# Nanobody design against ribosomal protein L29

The target is 50S ribosomal protein L29 from Xanthobacter: MTVSLRHQAEEAELDLMEYRDWIEILSGTQDEKARRTPEQLANMRIRLGRKEAIAETLGRLADRADARRAAEQGSTAA

The starting nanobody, numbered sequentially rather than by an antibody scheme: EVQLVESGGGVVQPGGSLRLSCVASRIPVSSISMAWYRQTPGNQRDWLATIFLSGKLGYADSVKGRFTVSRDNAKNTVYLQMNSLRPEDTALYYCRDNRNGYWGQGTLVTVSS

A model of the two together, with the target as the first chain:
Amino acid sequence: MTVSLRHQAEEAELDLMEYRDWIEILSGTQDEKARRTPEQLANMRIRLGRKEAIAETLGRLADRADARRAAEQGSTAA
Amino acid sequence: EVQLVESGGGVVQPGGSLRLSCVASRIPVSSISMAWYRQTPGNQRDWLATIFLSGKLGYADSVKGRFTVSRDNAKNTVYLQMNSLRPEDTALYYCRDNRNGYWGQGTLVTVSS
Repeated sequence: MTVSLRHQAEEAELDLMEYRDWIEILSGTQDEKARRTPEQLANMRIRLGRKEAIAETLGRLADRADARRAAEQGSTAA
Repeated sequence: EVQLVESGGGVVQPGGSLRLSCVASRIPVSSISMAWYRQTPGNQRDWLATIFLSGKLGYADSVKGRFTVSRDNAKNTVYLQMNSLRPEDTALYYCRDNRNGYWGQGTLVTVSS
């Protein structure tokens, strides 16, 4: 299955947003089994940074690809 | 400013069911992650369920299989369907916009024979 850069960027953004939500949930829960320590949360925030970088990079690539496609469409629309 | 209003709380017998509603204003529920929490006296609010931006669902172990979260974009409402209720589910229930940190005012659920 071939996945467009725009689709990949959208999936990375959703994954990033879900991970942010999980950090907040796990930092606030009263359930001792689910609750994360400060060290565990710090490690999750490091991983969050990697997800942010991936989403940003895919977003820029998707924007560039969309712009190239739009320019190609405009040049053929005479 | 975003406002969230919970409703649907009440008194119900053990084993019964209730459906809670969380109506949002000034922001589409389809554009945010929405969560349900509950609070008993003397305790912090405790997470129950989330409908993520993607539409994926998450549940706390204590309610998995009994509670279902859902979203109706046309009514700009998020629901919590609560089945097989137990006395320990008695609490003040809140919805929350996880992205912006807004809370509703709460709706009381009492499970008592």

All structures and effects on binding described here come from computed models, not from measurements.

## Step 1: Leu53Pro

The nanobody's Leu53, in CDR2, rests against target Leu14. How does binding shift, if at all, with Leu53Pro?

Prediction: It shifts upward, and the swap is kept. Proline reaches target Glu18 as well as Leu14, and the nanobody's Ser54 gains a backbone hydrogen bond to Glu18. The rigid ring may hold the loop in a shape that suits the target helix.

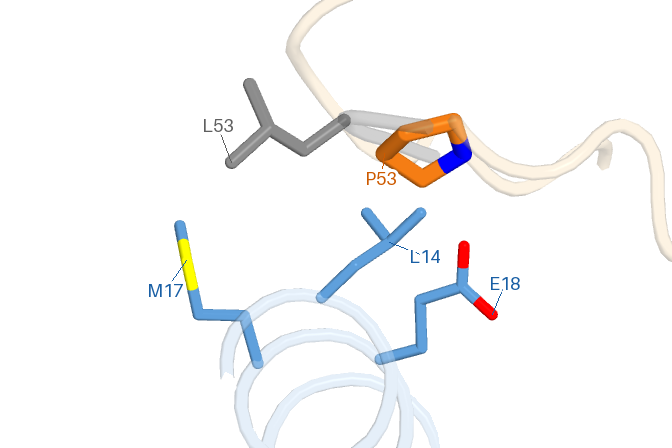
Leu53Pro beside target Leu14, Met17 and Glu18, with the old side chain gray, the new one orange and target residues blue. Each close-up shows one of several predicted models, with close polar atoms joined by dashes; a bond that most other predictions lack is treated as absent in the text.

## Step 2: Phe52Leu/Ser54Gly

In CDR2, Phe52 lies against target Glu18 and Trp22, and Ser54 hydrogen-bonds to Glu18. Is Phe52Leu/Ser54Gly worse at binding than the best design so far?

Prediction: Yes, far worse. The variant finds no reliable placement on the target. Losing the aromatic ring, the hydroxyl or both could be responsible.

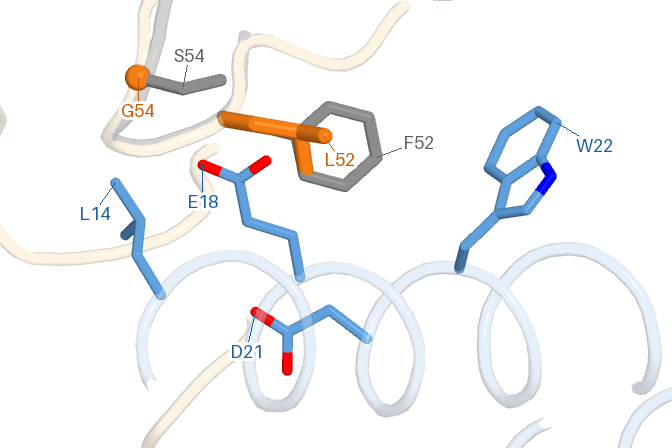
Phe52Leu/Ser54Gly overlaid on the earlier pose, near target Leu14, Glu18, Asp21 and Trp22.

## Step 3: Ser33Gly/Phe52Ala/Ser54Ala

Ser33, in CDR1, hydrogen-bonds to target Asp21, while Phe52 and Ser54 both meet target Glu18. Would Ser33Gly/Phe52Ala/Ser54Ala be a stronger or a weaker candidate?

Prediction: Much weaker, it seems. No dependable complex emerges. Removing a ring and both hydroxyls probably leaves too little to grip the helix.

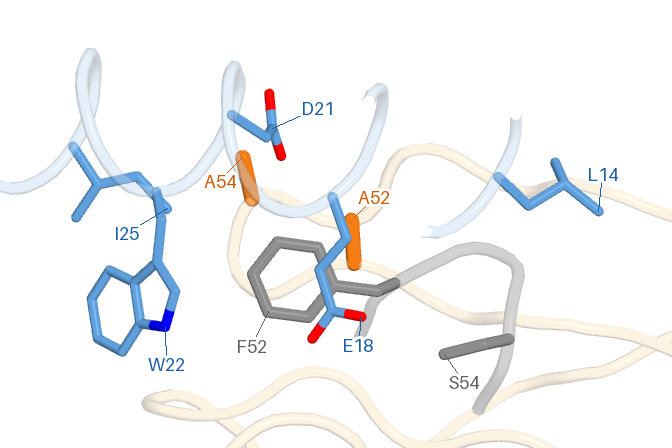
Phe52Ala and Ser54Ala near target Glu18, Asp21 and Trp22.

## Step 4: Ser33His/Arg96His

Ser33 bonds to target Asp21, and Arg96, in CDR3, forms a salt bridge with target Glu24. Would Ser33His/Arg96His outcompete the best design so far?

Prediction: No, it would plausibly lose by a wide margin. Its position on the target is uncertain. Histidine is bulkier than serine, and shorter than arginine and mostly uncharged, so either pairing could suffer.

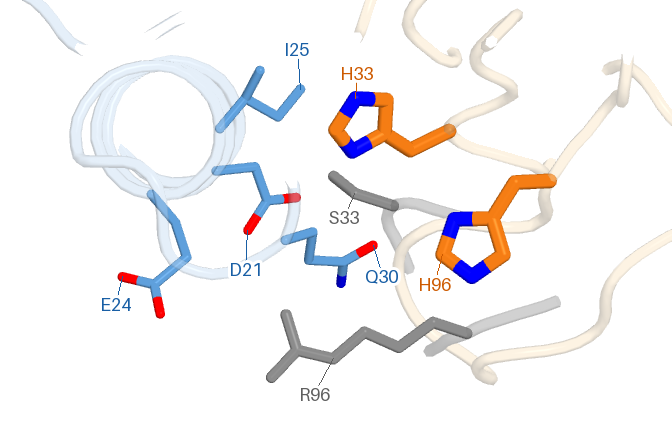
Ser33His/Arg96His near target Asp21, Glu24 and Ile25.

## Step 5: Ser31Lys/Asn98Ile/Asn100Gly

Ser31 in CDR1 and Asn100 in CDR3 make no lasting target contact, while Asn98 leans on target Ile25. How would you describe the impact of Ser31Lys/Asn98Ile/Asn100Gly?

Prediction: Strongly positive, most likely, and all three swaps carry forward. Ile98 nestles against target Asp21, Glu24 and Ile25, Lys31 grazes Met17, and Gly100 stays clear. The nanobody's Trp47 now reaches target Ala34, and Pro53 reaches Met17. Better hydrophobic packing at 98 is a plausible explanation, though that swap is not isolated.

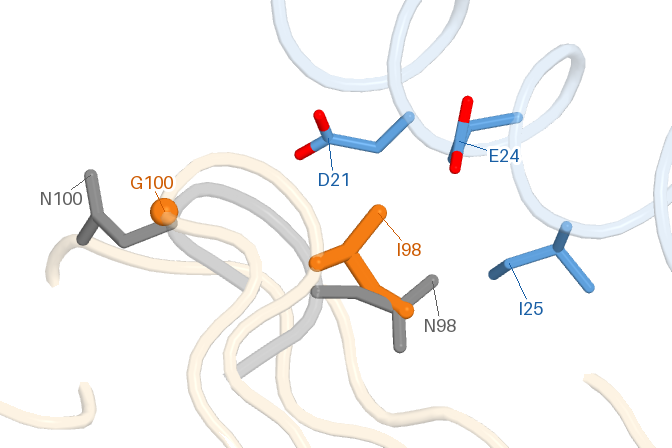
Asn98Ile and Asn100Gly with target Asp21, Glu24 and Ile25.

## Step 6: Lys56Arg/Ile98Asn

Lys56, in CDR2, forms a salt bridge with target Glu18, and Ile98 covers target Asp21, Glu24 and Ile25. Is binding enhanced by Lys56Arg/Ile98Asn?

Prediction: No, greatly diminished. Arg56 keeps the bridge, but Asn98 only brushes its neighbors. The nanobody's Trp47 loses target Ala34, and its Arg99 loses a salt bridge to Asp21. This points toward position 98, without clearing Arg56.

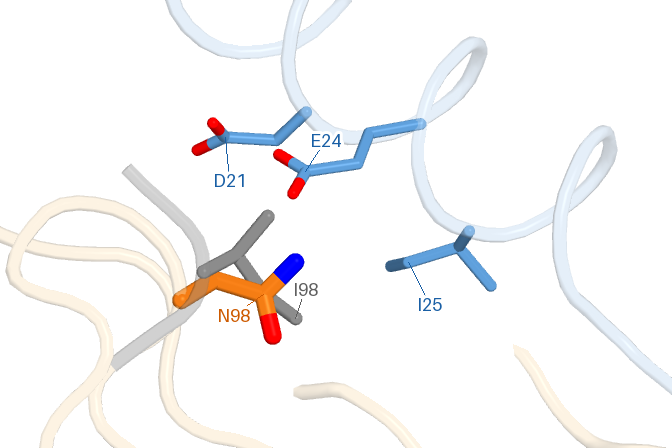
Ile98Asn beside target Asp21, Glu24 and Ile25.

## Step 7: Ile98Phe

Ile98 sits against target Ile25 and the flanks of Asp21 and Glu24. Which way, if any, does Ile98Phe shift binding?

Prediction: It shifts sharply downward. The ring touches the same residues, but the nanobody's Arg96 loses target Glu24, Trp47 loses Ala34, and Lys56 trades Glu18 for Asp15. The extra bulk probably nudges the whole nanobody out of place.

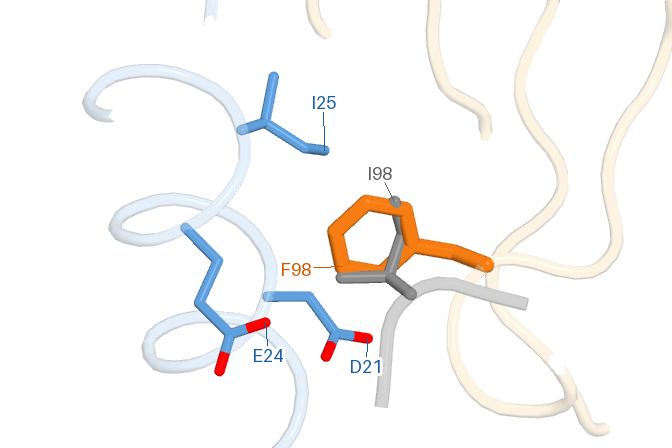
Ile98Phe beside target Asp21, Glu24 and Ile25.

## Step 8: Pro53Arg/Gly58Ala/Ile98Gln

Pro53 contacts target Leu14, Met17 and Glu18, Gly58 in CDR2 has no steady partner, and Ile98 sits by target Ile25. Does Pro53Arg/Gly58Ala/Ile98Gln bind worse than the best design so far?

Prediction: Yes, much worse. No convincing binding arrangement appears. Flexible polar side chains replace compact nonpolar ones at 53 and 98, which may undo the fit.

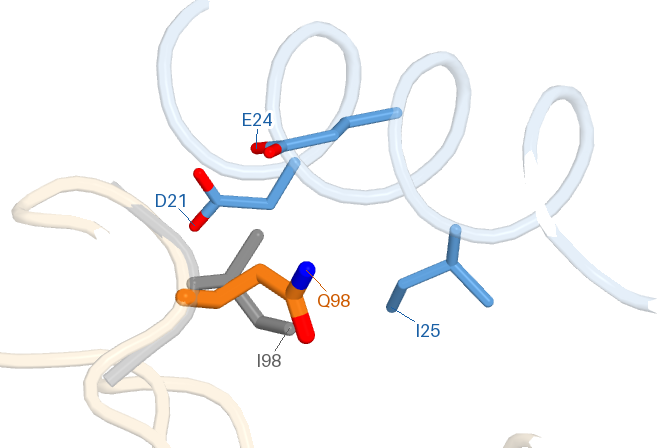
Ile98Gln with target Asp21, Glu24 and Ile25.

## Step 9: Lys31Leu/Ile98Gln

Lys31 skims target Met17, and Ile98 meets target Asp21, Glu24 and Ile25. Does Lys31Leu/Ile98Gln make a stronger or a weaker candidate?

Prediction: Far weaker, it seems. Leu31 skims Met17 just as lysine does, while Gln98 loses Glu24. The nanobody's Gln44, Trp47 and Lys56 also part from target Gln30, Ala34 and Glu18, respectively. Polar glutamine is the likelier cause, since little changes at 31.

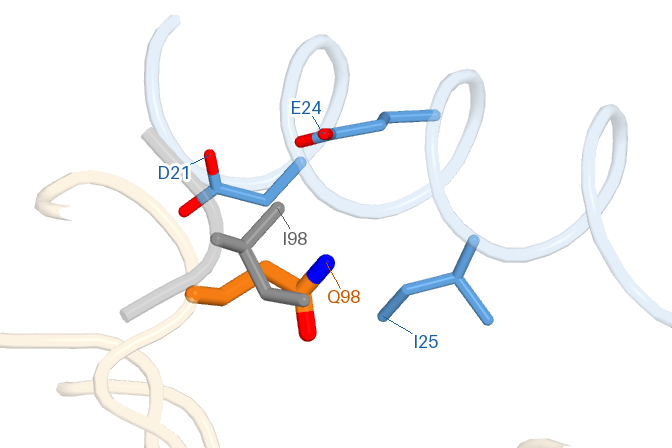
Ile98Gln next to target Asp21, Glu24 and Ile25.

## Step 10: Ser33Lys

Ser33 sits snugly against target Asp21 and hydrogen-bonds to it. Would Ser33Lys outcompete the best design so far?

Prediction: No, it would plausibly fall far behind. The nanobody no longer docks reliably. Although its charge complements aspartate, lysine is probably too long for this space.

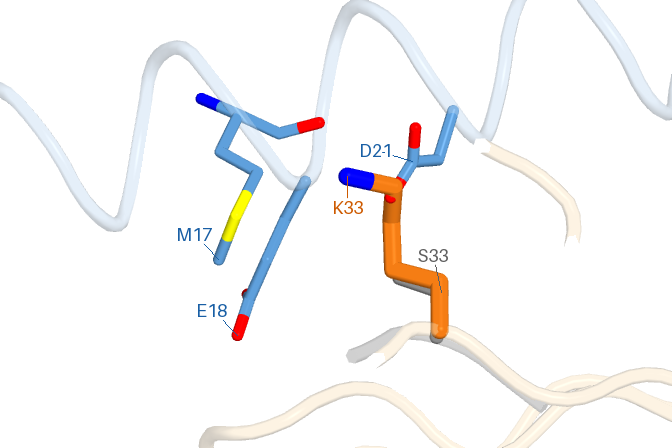
Ser33Lys overlaid on the earlier pose, near target Met17, Glu18 and Asp21.

## Step 11: Ser54Thr/Ile98Val

Ser54 hydrogen-bonds to target Glu18, and Ile98 covers target Asp21, Glu24 and Ile25. What impact would Ser54Thr/Ile98Val have on binding?

Prediction: Negative, most likely. Val98 keeps the same neighbors, while Thr54 gives up the Glu18 bonds and leans on target Leu14. The lost bonds or valine's smaller surface could explain the decline.

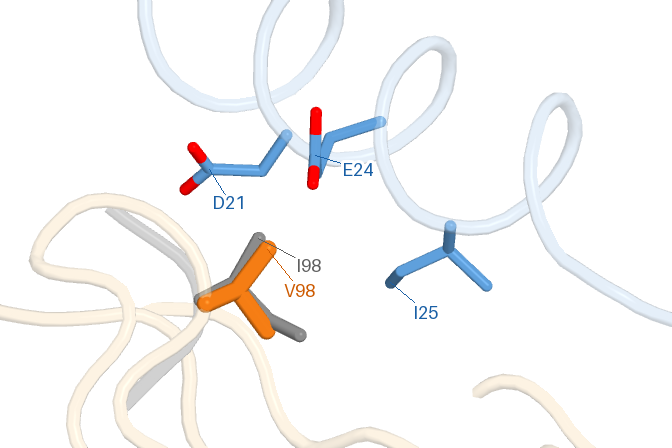
Ile98Val beside target Asp21, Glu24 and Ile25.

## Step 12: Phe52Arg

The Phe52 ring lies against target Glu18 and Trp22. Does Phe52Arg enhance binding?

Prediction: No, it diminishes it severely. The variant has no well-defined pose. Despite the acids nearby, this site appears to need nonpolar, aromatic packing more than a positive charge.

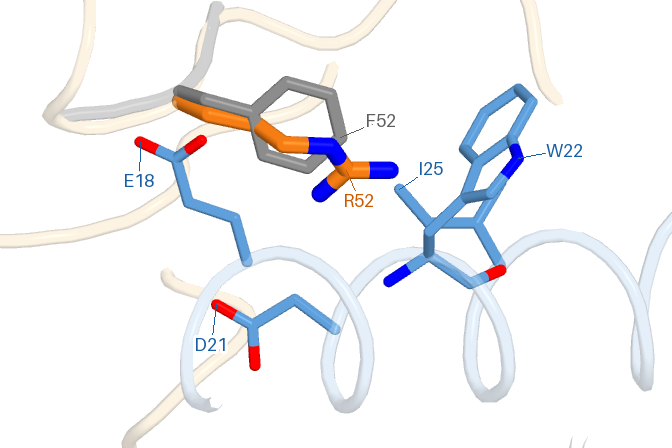
Phe52Arg overlaid on the earlier pose, near target Glu18, Asp21, Trp22 and Ile25.

## Step 13: Pro28Thr/Pro53Met/Ile98Gln

Pro28, in CDR1, makes no regular target contact. Pro53 touches target Leu14, Met17 and Glu18, and Ile98 touches Asp21, Glu24 and Ile25. How, if at all, does binding shift with Pro28Thr/Pro53Met/Ile98Gln?

Prediction: It shifts steeply downward. Thr28 stays out of contact, Met53 holds only Leu14, and Gln98 loses Glu24. The nanobody's Ser33, Trp47 and Lys56 also lose contacts, suggesting that both CDR2 and CDR3 sit less well.

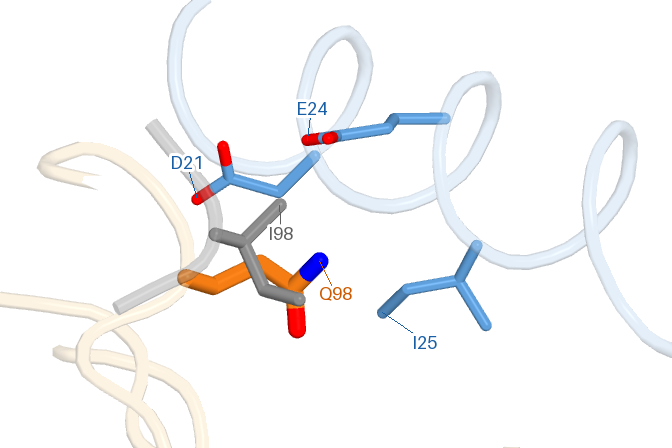
Ile98Gln alongside target Asp21, Glu24 and Ile25.

## Step 14: Lys31Met/Ser33Arg/Phe52Asn

Lys31 grazes target Met17, Ser33 bonds to Asp21, and Phe52 rests on Glu18 and Trp22. Is Lys31Met/Ser33Arg/Phe52Asn a poorer binder than the best design so far?

Prediction: Yes, far poorer. Its placement is unreliable. Crowding at 33 and the missing ring at 52 would both agree with steps 10 and 12.

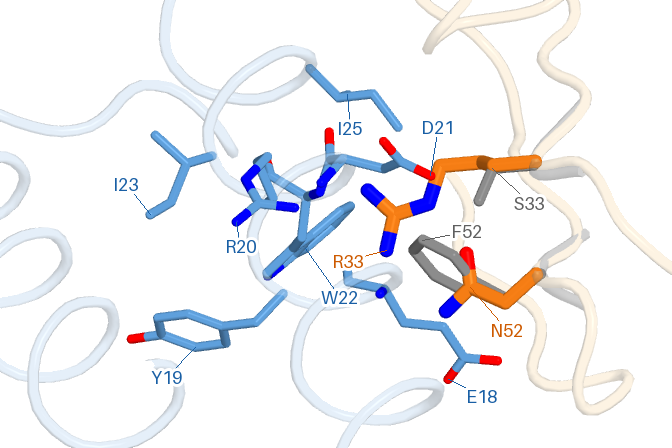
Ser33Arg and Phe52Asn overlaid on the earlier pose, near target Glu18, Asp21, Trp22 and Ile25.

## Step 15: Ser54Leu/Lys56Asn/Arg99Glu

Ser54 and Lys56 both engage target Glu18. Arg99, in CDR3, pairs with target Asp21 but lies near the like-charged Arg20. Would Ser54Leu/Lys56Asn/Arg99Glu be a stronger or a weaker candidate?

Prediction: Much weaker, it seems. No trustworthy pose results. Glu18 loses its hydroxyl and charged partners, and Glu99 may repel Asp21, but these effects cannot be separated.

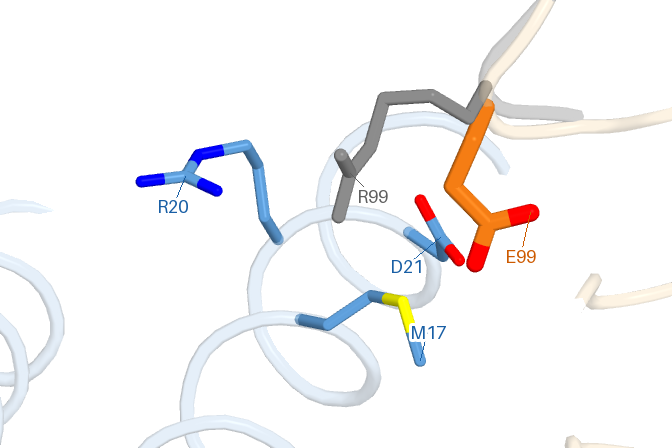
Arg99Glu overlaid on the earlier pose, near target Met17, Arg20 and Asp21.

## Step 16: Ser33Ala

Ser33 both presses against target Asp21 and hydrogen-bonds to it. Would Ser33Ala beat the best design so far for the target?

Prediction: No, plausibly it would lose. Alanine still fits against Asp21 but cannot make the hydrogen bond. Small size seems to preserve the pose, with the hydroxyl adding further grip.

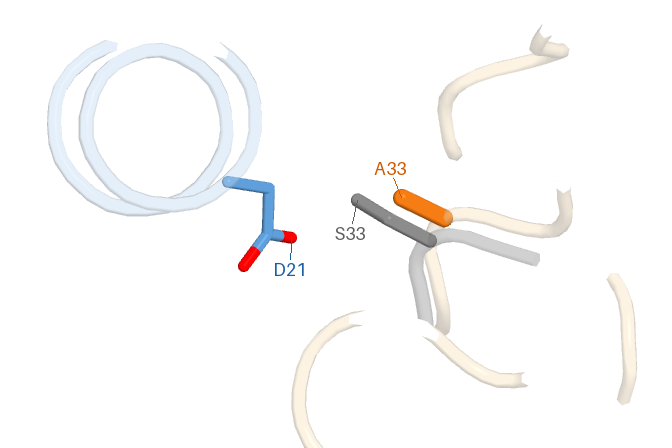
Ser33Ala beside target Asp21.

## Step 17: Phe52Thr/Pro53Trp

Phe52 contacts target Glu18 and Trp22, and Pro53 contacts Leu14, Met17 and Glu18. How would you describe the effect of Phe52Thr/Pro53Trp?

Prediction: Strongly negative, most likely. The variant settles in no clear position. Threonine may leave a gap where the ring was, and tryptophan may crowd the helix.

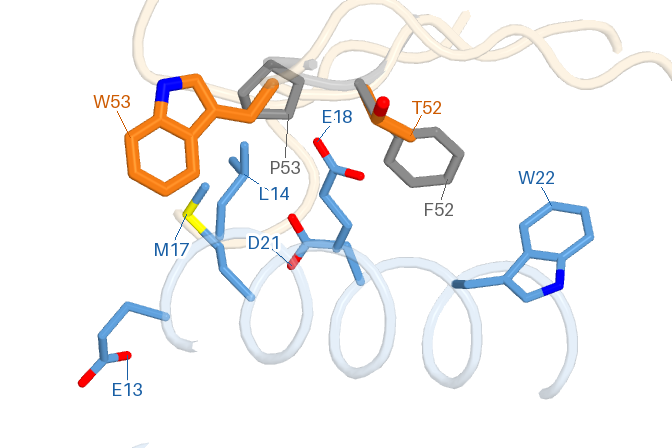
Phe52Thr/Pro53Trp overlaid on the earlier pose, near target Leu14, Met17, Glu18 and Trp22.

## Step 18: Thr50Phe/Arg99Gln

Thr50, in CDR2, touches target Ile25, and Arg99 bridges to target Asp21 close to Arg20. Is binding enhanced by Thr50Phe/Arg99Gln?

Prediction: Yes, enhanced, and both swaps are kept. Phe50 covers target Trp22 as well as Ile25, and neighboring Phe52 gains Asp21 and Ile25. Gln99 only brushes Arg20 and Asp21, and the nanobody's Gln44 loses its bond to target Gln30. Added aromatic packing, relief of charge repulsion or both may outweigh the lost polar contacts.

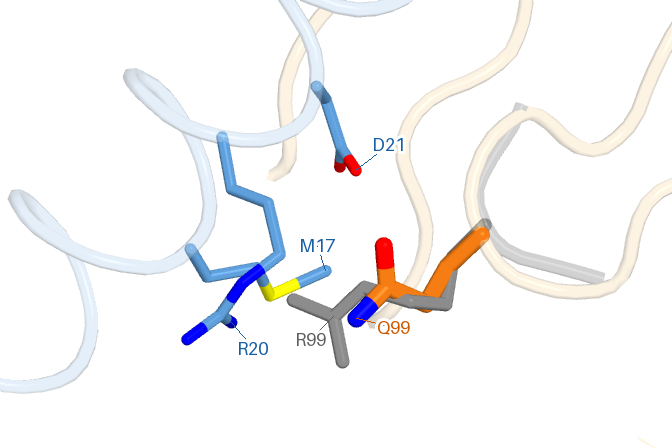
Arg99Gln near target Met17, Arg20 and Asp21.

## What this target wants from a binder

The best design overall carries Ser31Lys/Thr50Phe/Leu53Pro/Asn98Ile/Arg99Gln/Asn100Gly and is predicted to bind far better than the start, with a confidently modelled interface: EVQLVESGGGVVQPGGSLRLSCVASRIPVSKISMAWYRQTPGNQRDWLAFIFPSGKLGYADSVKGRFTVSRDNAKNTVYLQMNSLRPEDTALYYCRDIQGGYWGQGTLVTVSS

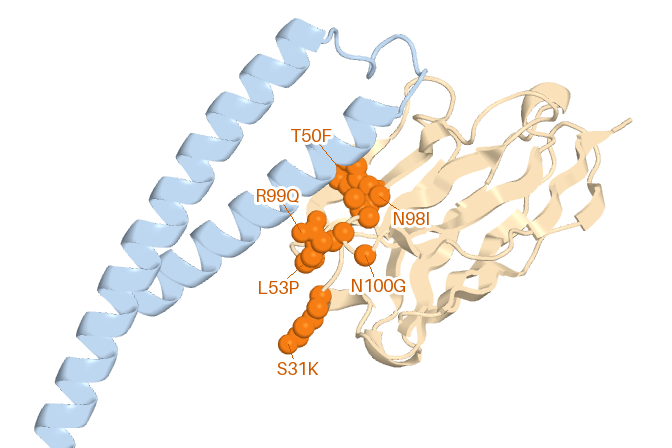
The whole final complex, with the target pale blue, the nanobody pale orange and side chains that differ from the start as orange spheres.

The predictions favor aromatic cover for target Trp22 and Ile25, supplied by the nanobody's Trp47, Phe50 and Phe52. They also favor compact nonpolar residues on either side: proline at 53 against target Leu14, Met17 and Glu18, and isoleucine at 98 against Asp21, Glu24 and Ile25.

The target's acids appear to want partners of the right length: Ser33 for Asp21, Ser54 for Glu18 and Arg96 for Glu24. In the modelled framework, Asp46 hydrogen-bonds to target Thr29 and Gln30, Ala60 and Asp61 meet Asp31, and Asp61 pairs with Lys33, though no swap tests these contacts.

The predictions argue against large side chains at 33, losing the ring at 52, and phenylalanine at 98. Variants that put polar residues at 98, or replace Pro53 or Ser54, also fare worse, though always alongside other swaps. Even on this acidic surface, the models favor a close fit over adding positive charge at 33 or 52.